Researcher: The starting design is a 64-residue minibinder against probable fatty acid-binding protein isoform X1 from Cylas formicarius.

The target sequence is: MSLDGIFGKRYKCVGSDNFDEYLKAIGLNFVQRKMASTILPSIMLCKNGDEYILSTHTPVKTVAFAFKPGVEFEHEALDGRNVTAVVHVEANTLREVQTDTDGRVVDIERIFTEDEMRMEIRTGDVTARRVFK

The starting binder is: MKRRVFVEFSDDKEILAYIVKLLIQFAKDIYDDGGAVNEDDIREFIRVILKLLEMVRDNERRRQ

Computed backbone of the complex, before any changes:
């Protein structure tokens, strides 16, 4: 399975598991975690030539960033932190590694199918999951 | 290393709906949690709500 059938599709978050523990692990306080967990974002992945564009829509704003597979770039993570990231593409899967200015590493796996995108977020020994449809 | 970021703010209706959802969820936390929500949490939540309302006000200014 590849990404060819999913470009331009919008996937909306419909559920999360252990997301609050992930937010704690990256240092968010109670109110910040409430704000983040109350957001049910939508995402869309597009391809333009040799670049991918990942758009995230939230109730407050839409943020899009472009990347080339394997090439480091900076962007604002969904939680508001500025990170240095690299994204690798394997079949229908995006694998992102983020490093923030404090040296914290977050691994994000996004698996796209026609009907859903499954996200797994790992930092330290904390694993969170989100499902988008 | 370059930032290749594009940002577009949501319309006022969407921001206001989010504010209502936050108010409902926070009120539920106060009611269900039996007082685990402290005074500092309440003050921080108020700051967040005011910031979101400020975004709505700033959006109106940009349209005028």

How does it sit?

Modeller: Every structure and binding outcome here is predicted, and none is measured. The binder's strand pairs with a target strand, with backbone hydrogen bonds from binder F6 and E8 to target A64 and T62. On either side, binder R4 forms a salt bridge with target E51, and binder S10 hydrogen-bonds to the target backbone from T58 to K61. The binder's two helices cover a mostly hydrophobic surface of target F30, V31, M35, T38, I39, P59 and V60.

Researcher: In the first trial, does the binder replacement M1S tighten or loosen the modelled complex?

Modeller: Neither; it is about the same. Methionine and serine both lack a lasting target contact at the N-terminus. Binder R4 and V7 stop packing against target A66 and V63, at no evident cost. The starting design remains the current lead.

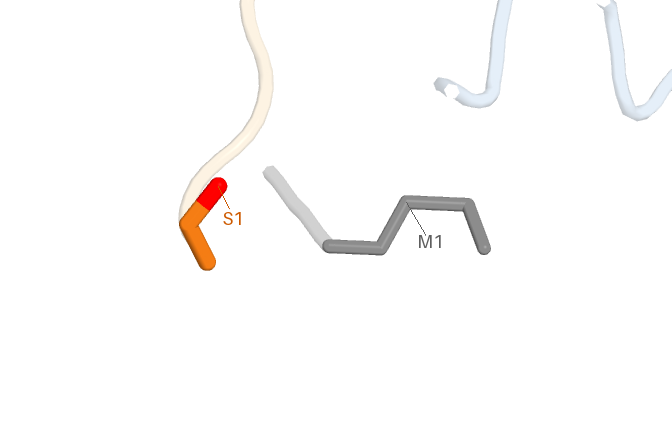
M1S, with the old binder laid onto the new pose and no target residue near enough to draw; close-ups show old side chains gray, new ones orange and target residues blue. Dashes in these pictures mark polar contacts in a single prediction; a bond that most other predictions lack is treated as absent in the text.

Researcher: Does F6I+E44P+F45P+V48G leave predicted affinity intact?

Modeller: No, it drops sharply, and the set is discarded. Binder E44, F45 and V48, in the second helix, rest against target V31, while binder F6 pairs with the target strand. The variant cannot be placed reliably. Two prolines and a glycine plausibly disrupt that helix, though no replacement is isolated.

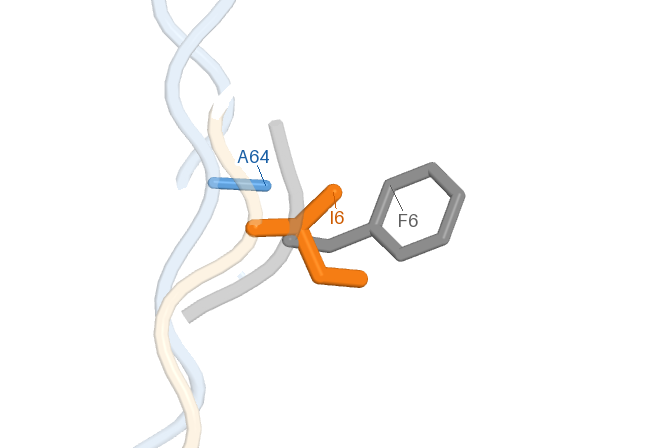
F6I beside target A64.

Researcher: Would V7I+F9Y+L22Q+V48I bind more weakly than the current lead, or more strongly?

Modeller: More strongly, by the prediction, so it becomes the current lead. On the binder strand, I7 still meets target K61 and V63, and Y9 still meets K61. In the helices, binder Q22 stays against target M35 and hydrogen-bonds to target T38, where leucine only packs; binder I48 keeps target M35 but loses V31.

Elsewhere, binder K2 gains a backbone hydrogen bond with target E74, R3 a salt bridge with target E76, and R4 packing against target F73, while the first helix loses some packing on target T38 and F30. An amide suits threonine's hydroxyl, but the credit belongs to the whole set.

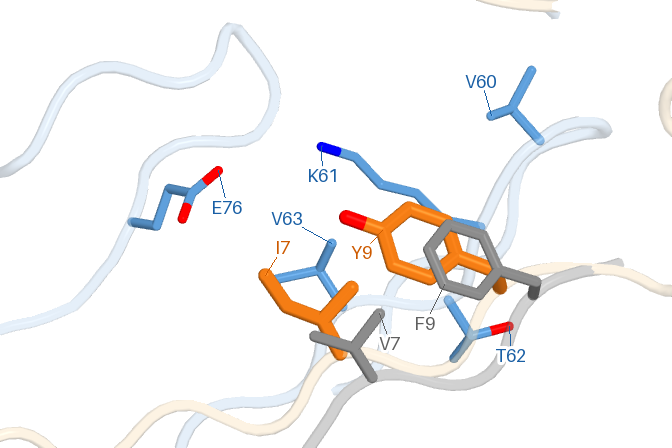
V7I and F9Y with target V60, K61, T62, V63 and E76.

Researcher: Does R4H+F6Y+I15E+I48W improve complementarity at the interface?

Modeller: No, predicted binding is far worse, with no trustworthy pose, so the current lead stays. Histidine would probably forfeit binder R4's salt bridge with target E51. Glutamate at binder position 15 brings charge near target P59 and V60, and tryptophan at 48 may crowd target M35. These possibilities cannot be separated here from the strand replacement F6Y.

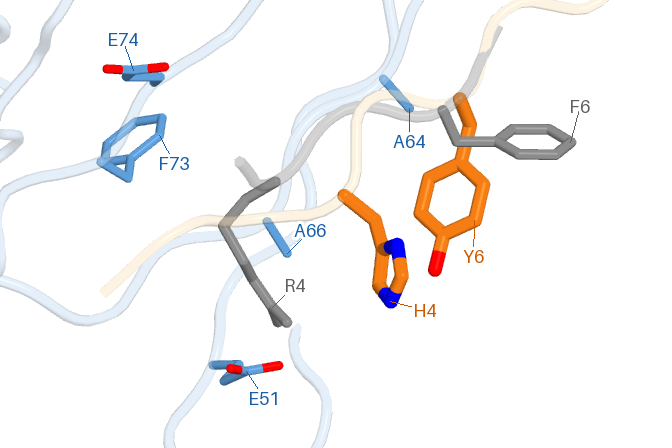
R4H and F6Y with target E51, A64, A66, F73 and E74.

Researcher: Is I15Y+Q22M+D29E+E44M beneficial, detrimental or neutral?

Modeller: Strongly detrimental in the prediction, so it is dropped. In the current lead's helices, Q22 hydrogen-bonds to target T38, D29 forms a salt bridge with target K34, and E44 hydrogen-bonds to target N29 and Q32. Methionines would give up those hydrogen bonds, and tyrosine at binder position 15 might crowd target P59 and V60. With no dependable placement for the variant, this remains inference.

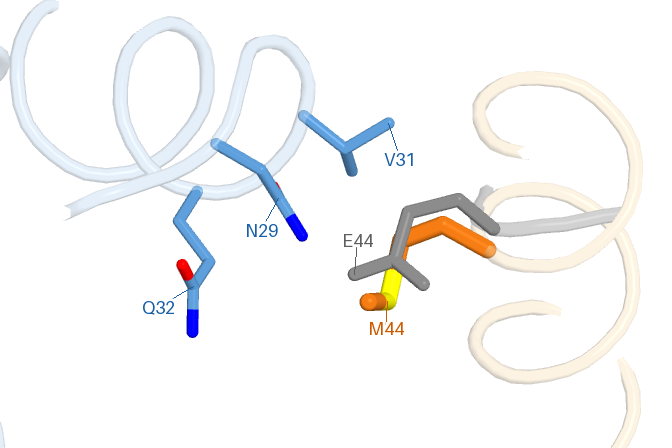
E44M with target N29, V31 and Q32.

Researcher: Does R63E tighten or loosen the complex?

Modeller: Neither, in the model, and it is not kept. Position 63 ends the binder's second helix, where neither side chain holds the target, which probably explains why reversing the charge matters little.

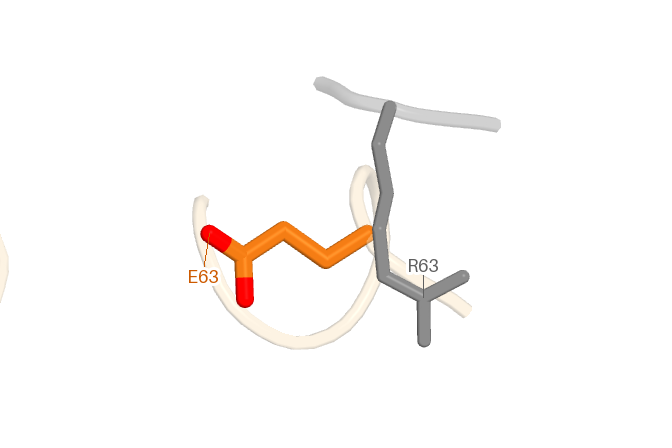
R63E, with no target residue close enough to draw.

Researcher: Does E44D leave affinity intact?

Modeller: Yes, predicted affinity holds, and the current lead stays. The shorter acid keeps the hydrogen bond to target N29 and the contact with target V31. It loses the bond to target Q32 and the packing against N29, so these appear dispensable.

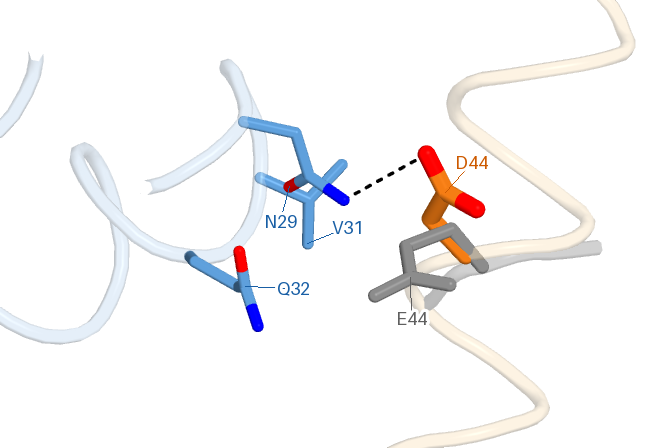
E44D with target N29, V31 and Q32.

Researcher: Would Y9F bind more weakly or more strongly?

Modeller: Probably neither; the predictions are roughly equal, and Y9 stays. Either ring on the binder strand lies against target K61. The hydroxyl seems unnecessary, suggesting that F9Y is not what drives the earlier gain.

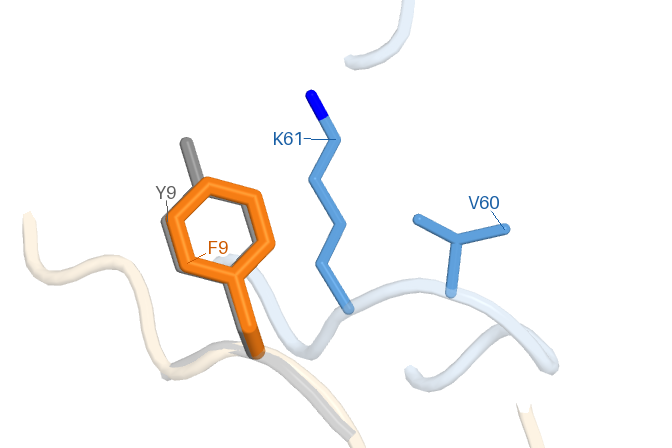
Y9F with target V60 and K61.

Researcher: Does V5P+Y18F+V20A+Q25F improve the fit?

Modeller: No, computed binding is about unchanged, and the set is not adopted. In the binder's first helix, F18 keeps tyrosine's contacts, position 20 stays unengaged, and F25 gains packing against target T38. On the strand, P5 loses valine's contact with target H75 and only grazes target V63 and A64. Binder M1 also leaves target E72, F73 and E74, while binder R3 gains a salt bridge with target E51. Gains and losses may cancel.

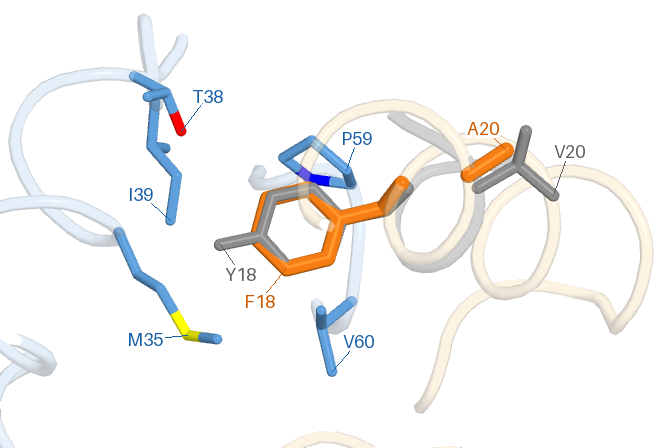
Y18F and V20A with target M35, T38, I39, P59 and V60.

Researcher: Which label suits F6S: beneficial, detrimental or neutral?

Modeller: Neutral, as predicted, so F6 stays. This strand position bonds to target A64 through its backbone, which serine does just as phenylalanine does. The ring apparently adds little.

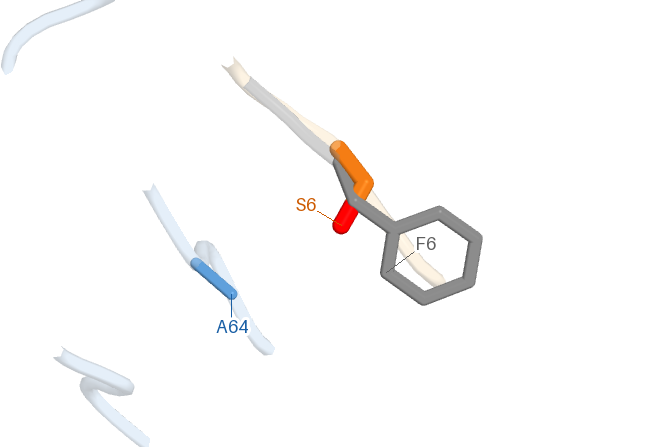
F6S beside target A64.

Researcher: Does Y18F alone tighten or loosen the complex?

Modeller: It tightens the modelled complex and joins the current lead. Both rings reach from the first helix to target I39, P59 and V60, so the contacts alone do not explain the gain. Plausibly, this nonpolar patch prefers a ring without a hydroxyl that must shed water. The result also suggests that Y18F's companions in the earlier set offset its benefit.

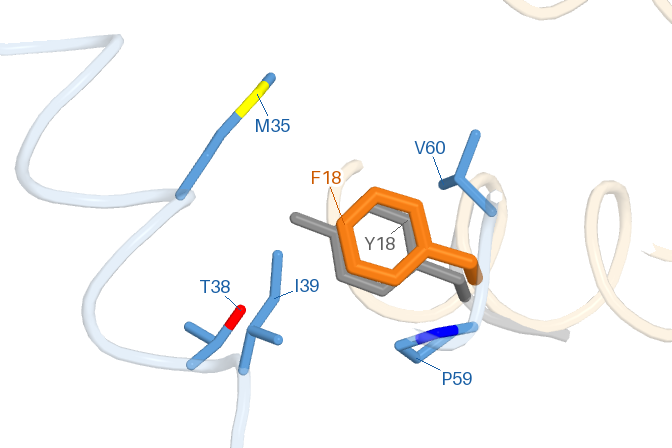
Y18F with target M35, T38, I39, P59 and V60.

Researcher: Does D29L leave affinity where it is?

Modeller: No, predicted affinity increases, and L29 is carried forward. Aspartate, in the binder's first helix, forms a salt bridge with target K34; leucine instead lies against target F30. Covering an aromatic side chain is probably worth more here than a charge pair that competes with water.

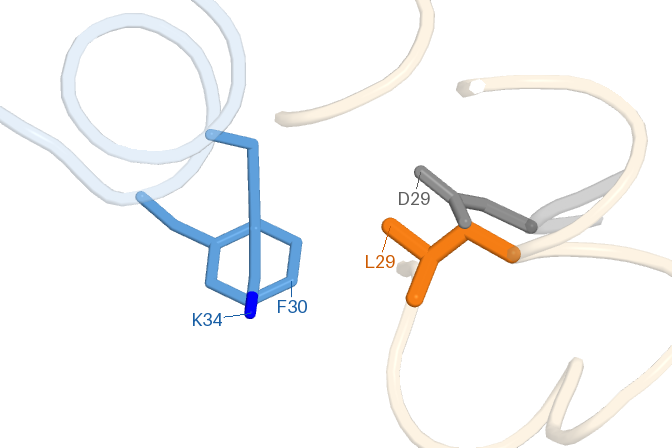
D29L with target F30 and K34.

Researcher: Would E8L+E14S+K21R+Q22E bind more weakly or more strongly?

Modeller: More weakly, the model suggests, so the current lead stands. The contacts offer little explanation. Binder L8 keeps the strand bond to target T62. In the first helix, R21 and E22 still hydrogen-bond to target T38, S14 loses only a glancing contact with target H57, and F18 gains target M35. The charge of binder E22 against nonpolar target M35 could be costly, but this trial does not isolate it.

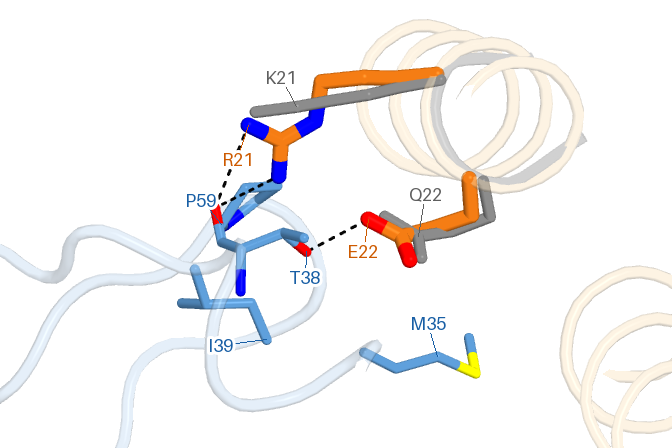
Q22E and K21R with target M35, T38, I39 and P59.

Researcher: Does F6G improve complementarity?

Modeller: No, predicted binding is much the same, and glycine is not kept. The backbone bond to target A64 survives without any side chain. Binder M1 loses its packing on target E72, F73 and E74 with no apparent penalty.

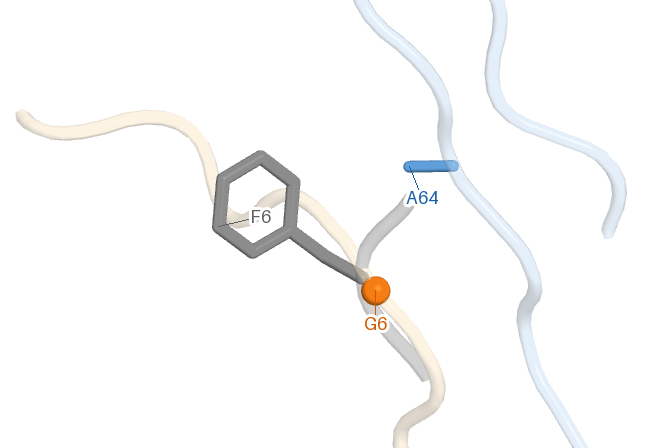
F6G beside target A64.

Researcher: Is V56A beneficial, detrimental or neutral?

Modeller: Neutral in the model, so V56 stays. Neither residue engages the target persistently from this spot in the second helix, so trimming it presumably costs the interface nothing.

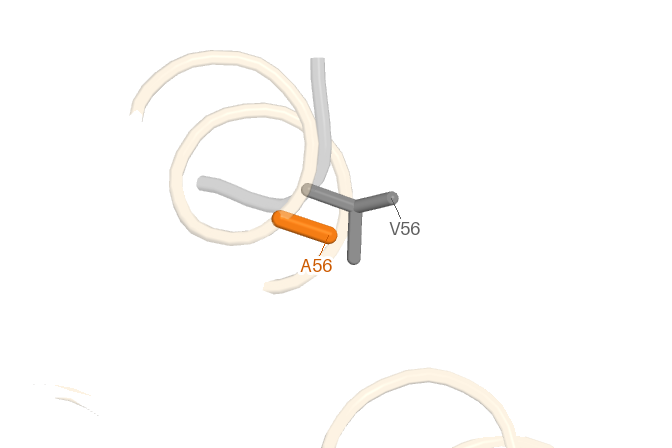
V56A, with no target residue near enough to show.

Researcher: Does K51Q tighten or loosen the complex?

Modeller: Neither; modelled binding is about equal, and K51 stays. Lysine and glutamine both lack a stable target partner at this second-helix position, so its charge seems unimportant.

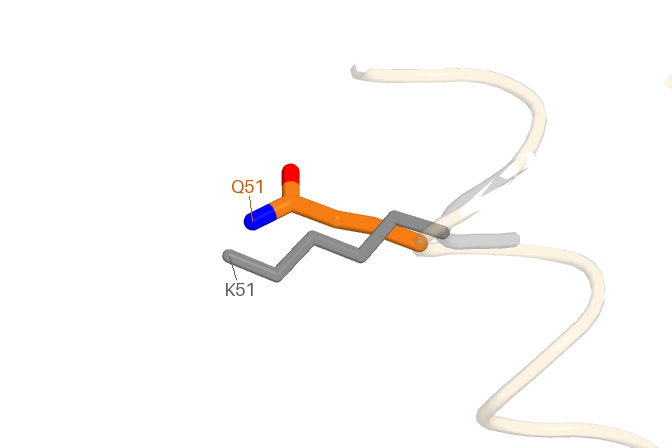
K51Q, with no target residue close enough to draw.

Researcher: Does F6Y alone leave affinity intact?

Modeller: Yes, expected affinity is intact, and the current lead is unchanged. The backbone bond to target A64 persists, although binder D41 loses contact with target F30. This points to the other replacements as the likelier trouble in R4H+F6Y+I15E+I48W, though that trial starts from an earlier design.

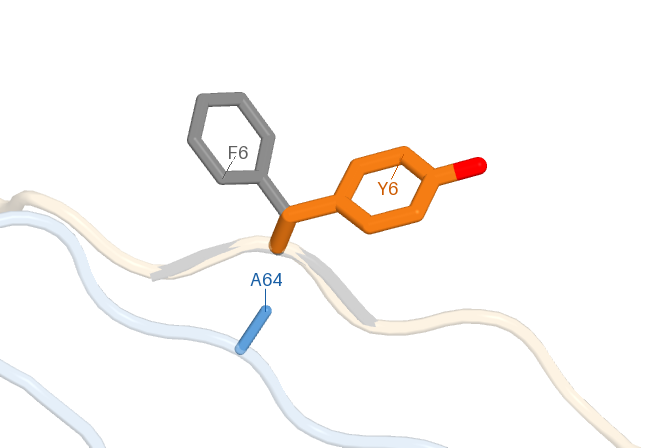
F6Y beside target A64.

Researcher: Would D11S bind more weakly or more strongly?

Modeller: Probably neither; it is predicted to be roughly equal and is not kept. In the loop after the binder's strand, neither aspartate nor serine makes a lasting target contact.

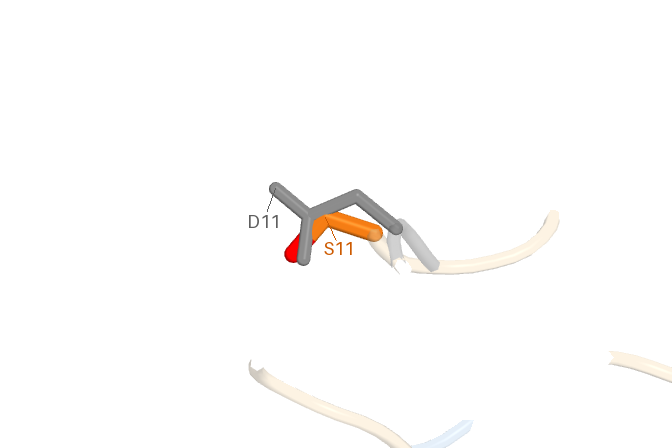
D11S, with no target residue near enough to show.

Researcher: Which design is best overall?

Modeller: The one carrying V7I+F9Y+Y18F+L22Q+D29L+V48I. Its interface is confidently modelled, and it is predicted to bind far better than the start.

Its sequence is: MKRRVFIEYSDDKEILAFIVKQLIQFAKLIYDDGGAVNEDDIREFIRIILKLLEMVRDNERRRQ

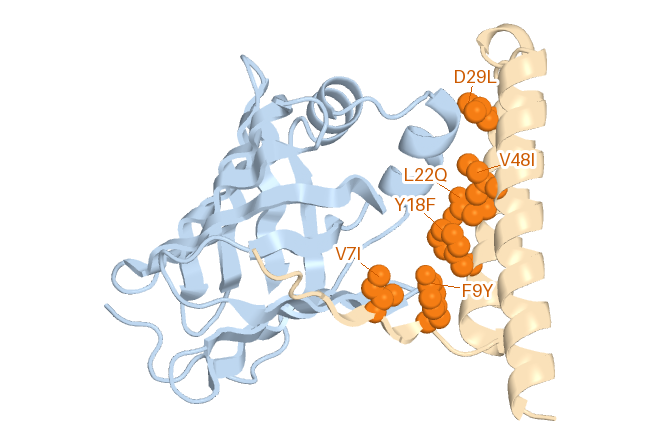
The whole final complex, with the target pale blue, the binder pale orange and side chains that differ from the start as orange spheres.

Researcher: What does this target want from a binder?

Modeller: The predictions favor a paired strand beside helices that cover the hydrophobic surface. Binder positions 6 and 8 bond through their backbones to target A64 and T62, and position 6 accepts phenylalanine, tyrosine, serine or glycine. Binder I7 and either ring at 9 lie against target K61. The best design also keeps binder R3 and R4 opposite target E76 and E51, and binder S10 bonded around the target's P59 loop, though none of these is tested alone.

The clearest preferences are nonpolar: phenylalanine at binder position 18 for target I39, P59 and V60, and leucine at 29 for target F30. Binder Q22 and I48, against target M35, are supported only as part of a set. Position 44 takes either acid beside target N29, and single replacements at binder positions 11, 51, 56 and 63 change little.

The predictions disfavor sets that put prolines and glycine in the second helix, swap the hydrogen-bonding residues at 22 and 44 for methionine, or bring charge or extra bulk toward target M35, P59 and V60. Each warning is inferred from replacements made together.